User: The target is a mannose-6-phosphate isomerase type II C-terminal domain-containing protein from an unclassified Pseudomonas.

Target sequence: MANEFFHAASTAPQGLCQHTWGTSLALEESPRHCLVKVTIAPGQGLPAHYHQHRSKRLLVLSGILHVDIDGQVHRLRAGEGLGVALEQVHAMNNPSVAPVQFYEIQSGDYFGAEDVTFV

Starting minibinder: QKTLEELTPEERTHVRIIRKMFKDMAAERGDEISEEMREYYRNVAKAMFRELGLDLSDEEVEELMQ

Structure prediction before any mutation:
């Protein structure tokens, strides 16, 4: 029972994921929350998308993160952050020459990879 | 496992950033933080500190988050 549910839920690796734009590392997961550490490589980013089952709070550790929400770009430096609501469209980019690292604190009832809608 | 005295300057900066975020999150509520929310903050903070190599007790995390 638990193994079958876990296998279906974990068809994508938990923990470290490599992407063309950078990396994501899941550090903690509970029923209602998930902590992810994200690195976006220089000149890379994630296109506009939203989630139906999770909200996010971002905290920049190093570098500068550009977050586009509602047509406005927020430039977040180390120690700065913002929240992303359920179904709120956002894009994240790193136009600088250094990588950006930040935490995502995700809150909701489902954190599977398929809960992403690109626009 | 690492102690607070063994942090590099960069790691100490990350600790300050993490503490500031949690203080800001608490201030945004303005009022009483529920026990469920406090447990959530504590668990997330422990994971962040563990990623830096710090194995902090619940009490130590609570002190840092004040």
């Amino acid at each position: 029972m638990a193994n079958e549910f876990f296998h279906a839920a974990s068809t994508a690796p938990q923990g470290l994921c490599q992407h063309t734009w950078g990396t994501s590392l899941a550090l903690e997961e509970s029923p209602r929350h998930c902590l992810v550490k994200v690195t976006i490589a220089p000149g890379q980013g994630l296109p506009a998308h939203y989630h139906q089952h999770r909200s996010k709070r971002l905290l920049v550790l190093s570098g500068i993160l550009h977050v586009d929400i509602d047509g406005q770009v927020h430039r977040l430096r180390a120690g700065e952050g913002l929240g992303v609501a359920l179904e709120q469209v956002h894009a994240m980019n790193n136009p600088s020459v250094a990588p950006v690292q930040f935490y995502e604190i995700q809150s909701g009832d489902y954190f599977g990879a398929e809960d992403v809608t690109f626009v | 496992q690492k102690t607070l005295e063994e942090l590099t300057p960069e790691e100490r900066t990350h600790v300050r950033i993490i503490r500031k975020m949690f203080k800001d999150m608490a201030a945004e509520r303005g009022d009483e933080i529920s026990e469920e929310m406090r447990e959530y903050y504590r668990n997330v903070a422990k994971a962040m500190f563990r990623e830096l190599g710090l194995d902090l007790s619940d009490e130590e995390v609570e002190e840092l988050m004040q």

All structures here are computed models of binder and target, and all binding outcomes are predictions drawn from them.

What does the binder replacement M48F do?

Reply: Predicted binding is much weaker. M48, in the binder's second helix, rests against the target's L35, Y103 and I105. The mutant cannot be placed reliably on the target, so its contacts are unknown, but a rigid ring may not fit where flexible methionine does. The starting design remains the reference, the best so far and the basis for each new mutant.

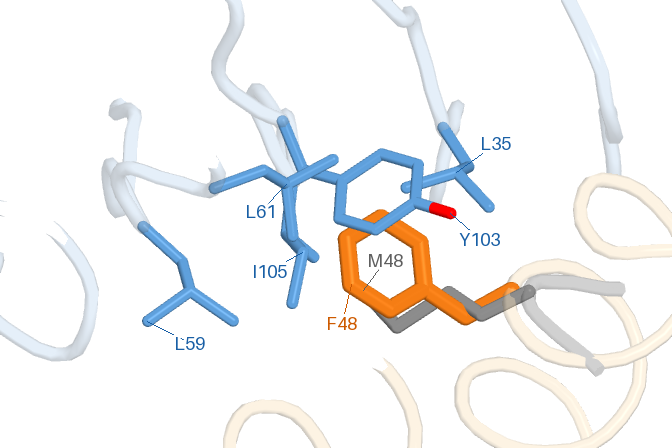
M48F is overlaid on the starting pose near target L35, Y103 and I105, with the old side chain gray, the new one orange and target residues blue. In every panel, a dashed line is a polar contact in that particular model; the text counts only contacts that most of the models share.

User: What about K20E+R50V+E51K?

Reply: Predicted binding is greatly reduced, again without a trustworthy pose. Binder K20 and R50 have no lasting target contacts, whereas E51 touches target L27, forms a salt bridge with K37 and hydrogen-bonds to Y103. Lysine there could repel K37, though this mutant does not isolate that effect.

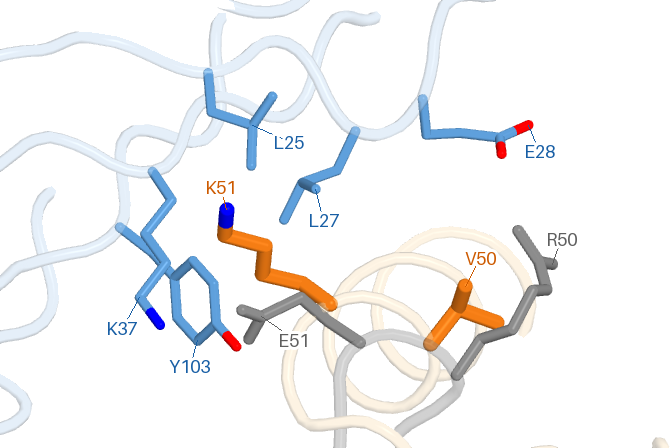
E51K and R50V are overlaid on the starting pose near target L27, E28, K37 and Y103.

User: How does V44F fare?

Reply: Predicted binding is improved, and this mutant becomes the reference. In the second helix, valine reaches only target L35 and I105, while phenylalanine also meets E28, E29, H33 and C34. The ring probably covers strand surface that valine leaves bare. Binder F22 and M25 also gain contact with target I105, while target Y103 loses binder I18 but gains a hydrogen bond to the backbone of binder M48.

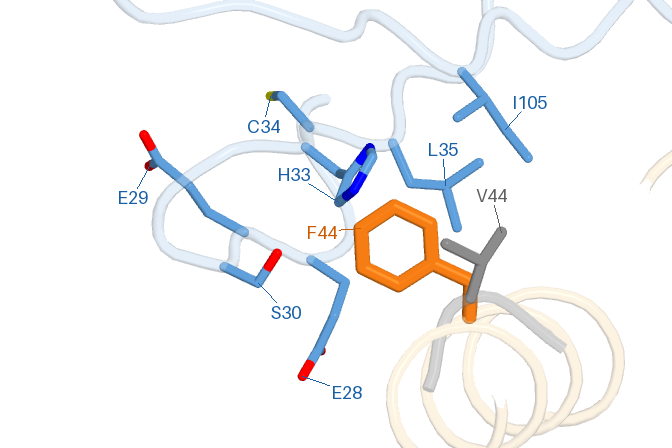
V44F is shown with target E28, E29, H33, C34, L35 and I105.

User: And I17Y, in the first helix?

Reply: It makes predicted binding much stronger, so Y17 joins F44 in the reference. Isoleucine touches target L59, L61 and G79, and tyrosine trades L61 for A78. Its broad ring may lie better against the target's A78 and G79 loop, although that small contact change hardly explains so large a gain.

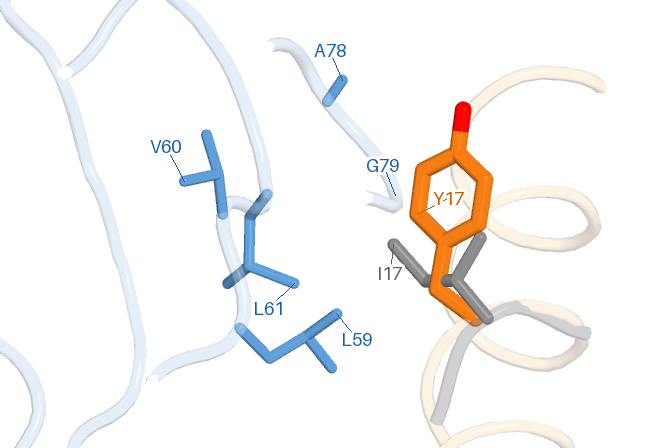
I17Y is shown with target L59, L61, A78 and G79.

User: What happens with F22A+D24E+F44I?

Reply: Predicted binding is weaker. Binder position 22 loses target I105, position 24 loses a faint contact with target R57, and I44 keeps only I105 from the patch that F44 covers. Binder M21 picks up I105, but the lost aromatic packing plausibly outweighs that.

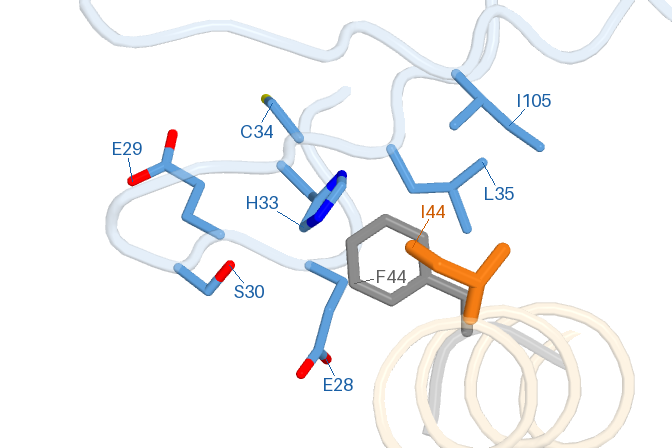
F44I is shown with target E28, H33, L35 and I105.

User: What does M21F+R29A+N43K give?

Reply: Predicted binding is stronger, and all three replacements enter the reference. In the first helix, F21 keeps methionine's contacts with target R57 and L59 and adds L58 and I105. In the second, N43 only grazes target E28, whereas K43 forms a salt bridge with it and hydrogen-bonds to the backbone of target E29. Binder position 29 has no steady contact either way, and M48 loses target I105. Added packing or charge pairing could be responsible, but neither is isolated here.

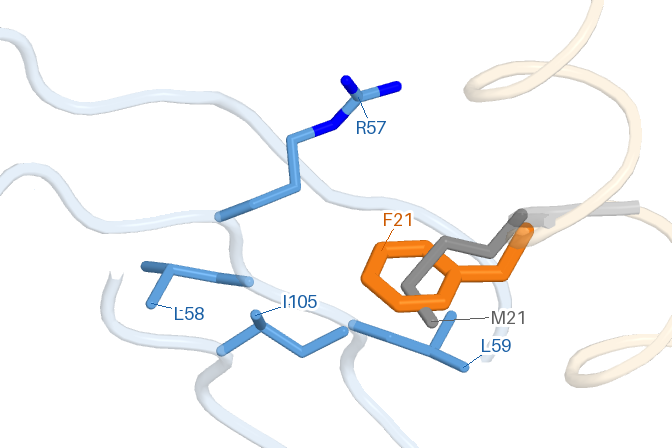
M21F is shown with target R57, L58, L59 and I105.

User: What is the effect of F44H?

Reply: It reduces predicted binding. Histidine still meets target E28, H33, L35 and I105 but lets go of E29 and C34, and binder K43 loses its hydrogen bond to target E29. A smaller, more polar ring seems less suited to this partly hydrophobic patch.

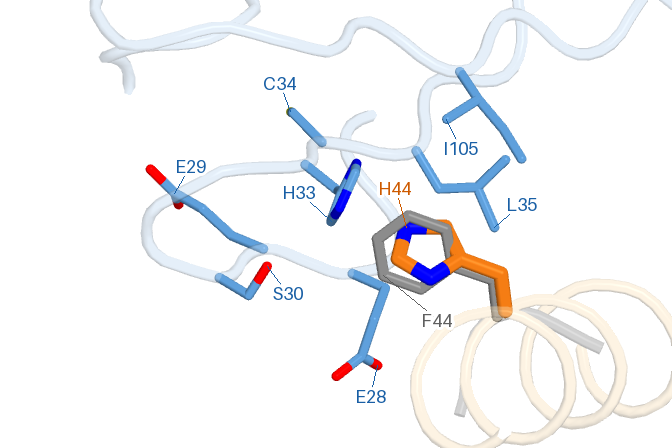
F44H is shown with target E28, E29, H33, C34, L35 and I105.

User: And E51H?

Reply: Predicted binding is weaker. This second-helix position still touches target L27, but its salt bridge with target K37 becomes a hydrogen bond. Mostly neutral histidine is probably a poorer partner for lysine than glutamate is. The salt bridge between binder K43 and target E28 also disappears.

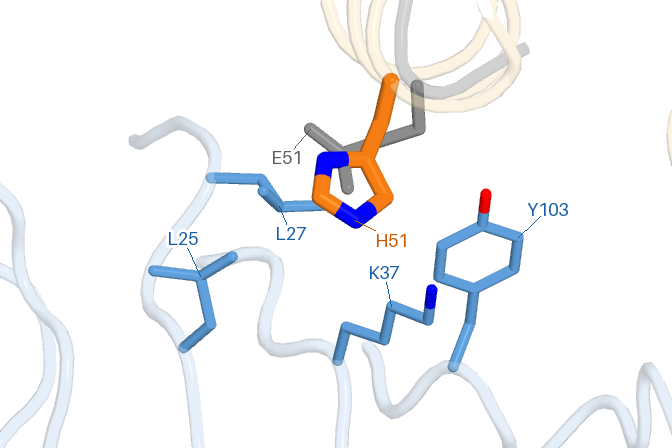
E51H is shown with target L27, K37 and Y103.

User: How about E28H+E36I+R50K?

Reply: Predicted binding is sharply reduced. The binder's own E28, in the first helix, forms a salt bridge with target R57, which histidine scarcely reaches. Binder R50 pairs with the target's E28 in the current reference, and lysine fails to hold that contact despite its similar charge. Binder position 36 stays off the interface. Losing both salt bridges is a likely cause, with neither singled out.

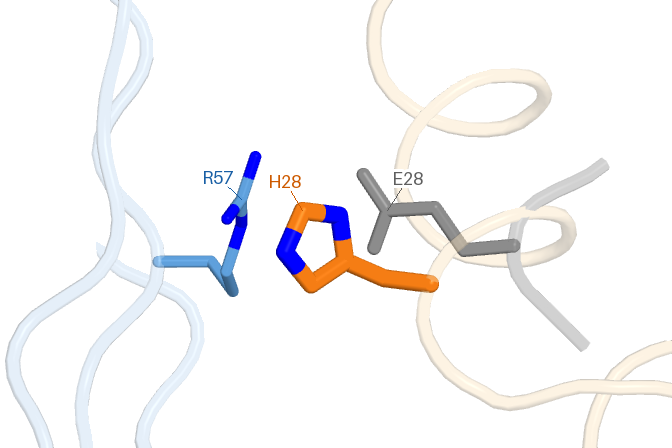
Binder E28H is shown with target R57.

User: What comes of H14R+Y17R+E28Q?

Reply: These first-helix replacements weaken predicted binding. H14 lies against target L61 and hydrogen-bonds to its backbone, while R14 finds no steady partner. R17 keeps target A78 and G79 but loses L59, and Q28 offers target R57 a hydrogen bond in place of a salt bridge. Any of these losses could contribute.

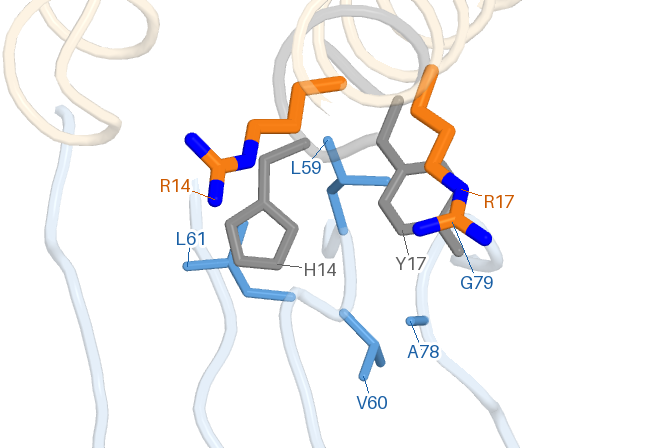
Y17R and H14R are shown with target L59, L61, A78 and G79.

User: What does F21L do?

Reply: Predicted binding is essentially unchanged, and the reference keeps F21. Leucine holds target R57 and L59 but gives up L58 and I105. Target I105 also loses binder Y40 and regains binder M48. An aliphatic side chain apparently serves about as well here, which cautions against crediting the ring for the gain from M21F+R29A+N43K.

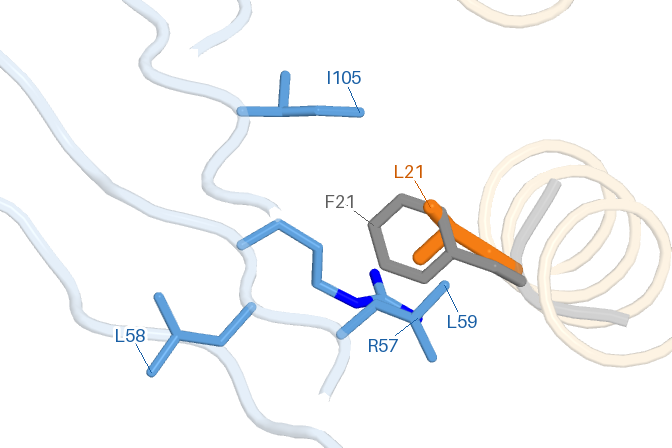
F21L is shown with target R57, L58, L59 and I105.

User: And I18V?

Reply: Predicted binding is reduced. Isoleucine and the shorter valine both merely brush target L59 from the first helix, so the contacts do not explain the difference.

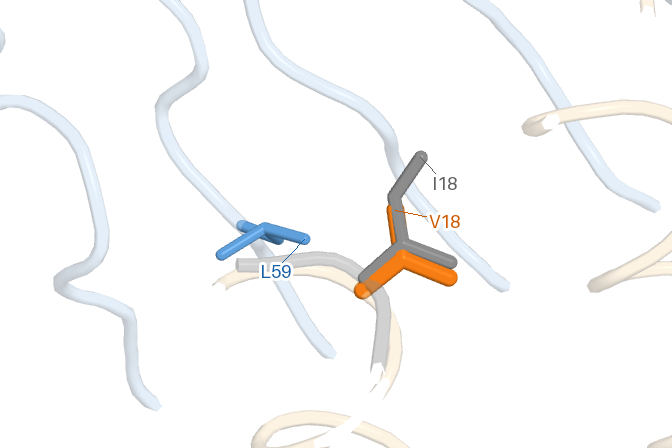
I18V is shown with target L59.

User: How does H14L+E36K+E51Y compare with the reference?

Reply: Its predicted binding is far weaker. Binder L14 lacks histidine's hydrogen bond and hardly reaches target L61, while position 36 still has no steady contact. Y51 touches target L25, L27 and K37, but only hydrogen-bonds to K37 where glutamate forms a salt bridge. The added packing seems unable to make up for the lost polar interactions.

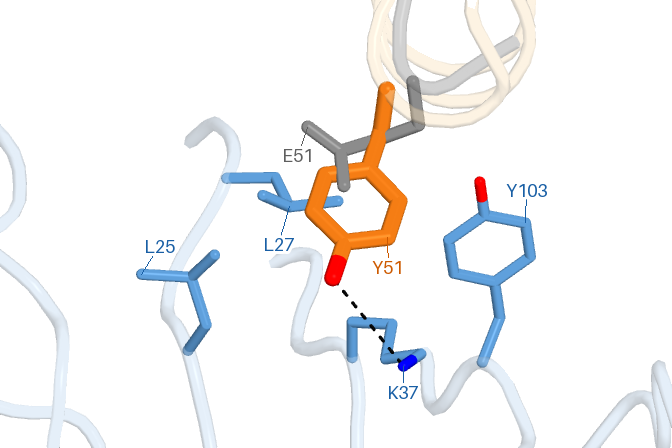
E51Y is shown with target L25, L27, K37 and Y103.

User: What about H14Y+F21M+F44V?

Reply: There is a large reduction in predicted binding. Binder Y14 touches target L61 without the backbone hydrogen bond, M21 loses target L58, and V44 retreats to target L35 and I105. Undoing the favorable V44F probably accounts for part of the drop, and the other replacements may add to it.

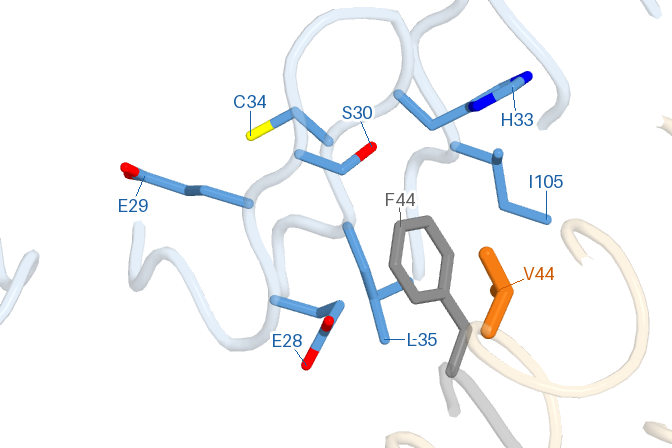
F44V is shown with target E28, H33, L35 and I105.

User: And H14K+F21M+Y40K?

Reply: Predicted binding is much weaker, and the binder shifts on the target. Position 14 moves from target L61 to G79, and M21 retains only target R57 and I105. In the second helix, Y40 rests on target H33 and I105, whereas K40 just skims target E28. Binder Y17 also leaves target A78 and G79 for L58, G81 and L82. With so much rearranged, no single replacement can be blamed.

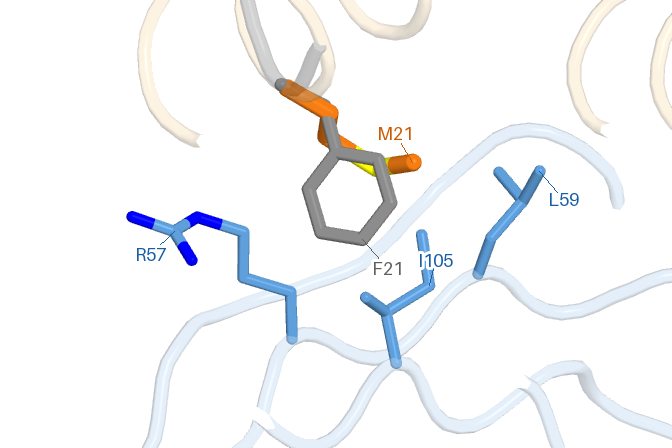
F21M is shown with target R57, L59 and I105, with the reference binder overlaid on the mutant's pose.

User: What does H14F do alone?

Reply: It leaves predicted binding weaker. Phenylalanine makes only glancing contact with target L61, and its side chain cannot hydrogen-bond to that backbone. This suggests that histidine's polar ring supplies something that aromatic bulk does not.

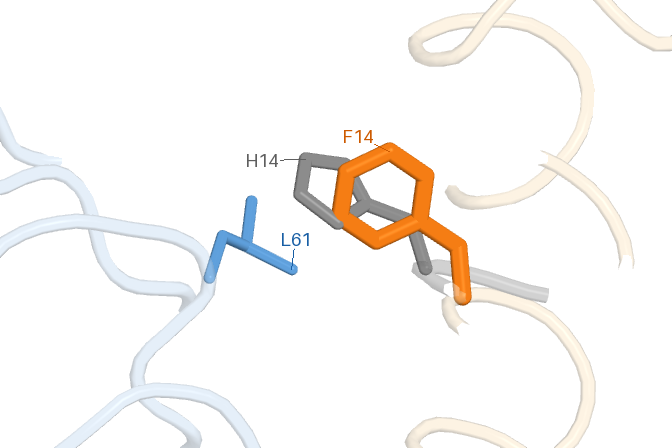
H14F is shown with target L61.

User: How does Y40R fare?

Reply: Predicted binding is reduced. Arginine stays against target H33 and adds a hydrogen bond to it, but loses I105. Binder H14 and K43 also lose their hydrogen bonds to the target backbone. Tyrosine's ring may seat the binder better than a flexible, charged side chain does.

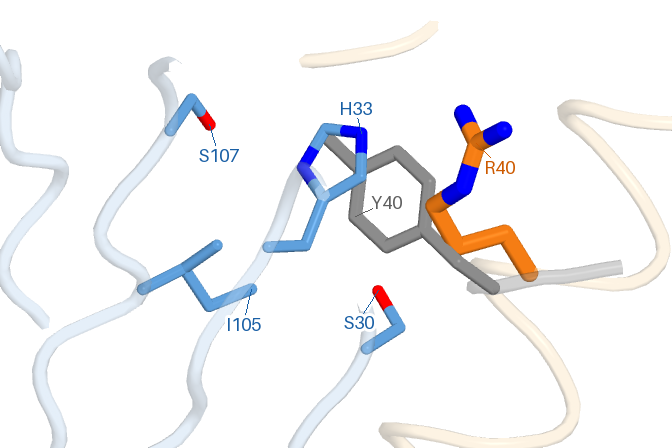
Y40R is shown with target S30, H33, I105 and S107.

User: Which design is best overall?

Reply: It is the reference carrying I17Y+M21F+R29A+N43K+V44F. Its predicted binding is much stronger than the starting design's, and its interface is modeled with confidence.

Final sequence: QKTLEELTPEERTHVRYIRKFFKDMAAEAGDEISEEMREYYRKFAKAMFRELGLDLSDEEVEELMQ

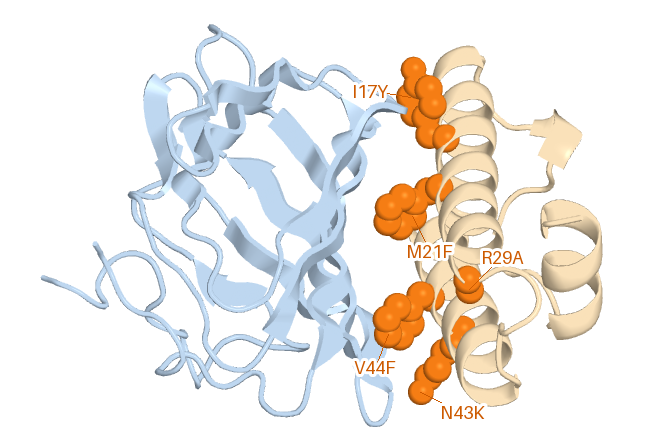
The whole final complex has the target in pale blue and the binder in pale orange, with side chains that differ from the start as orange spheres.

User: What does this target want from a binder?

Reply: The predictions favor two helices covering the target's hydrophobic strand surface around L35, L59 and I105. The clearest preferences are phenylalanine at binder position 44 and tyrosine at 17, beside the target's A78 and G79 loop. Binder position 21 accepts phenylalanine or leucine, while I18, Y40 and M48 each do better than the single replacement tried.

Around that core, they favor matched polar partners: binder H14 at the backbone of target L61, and an acidic E51 facing target K37. Binder E28 facing target R57, and binder K43 and R50 facing target E28, also look useful, though that evidence comes only from combined replacements.

They disfavor smaller or more polar residues at binder position 44, phenylalanine at 48 or 14, valine at 18, a positive charge at 40, and trading salt bridges for neutral contacts.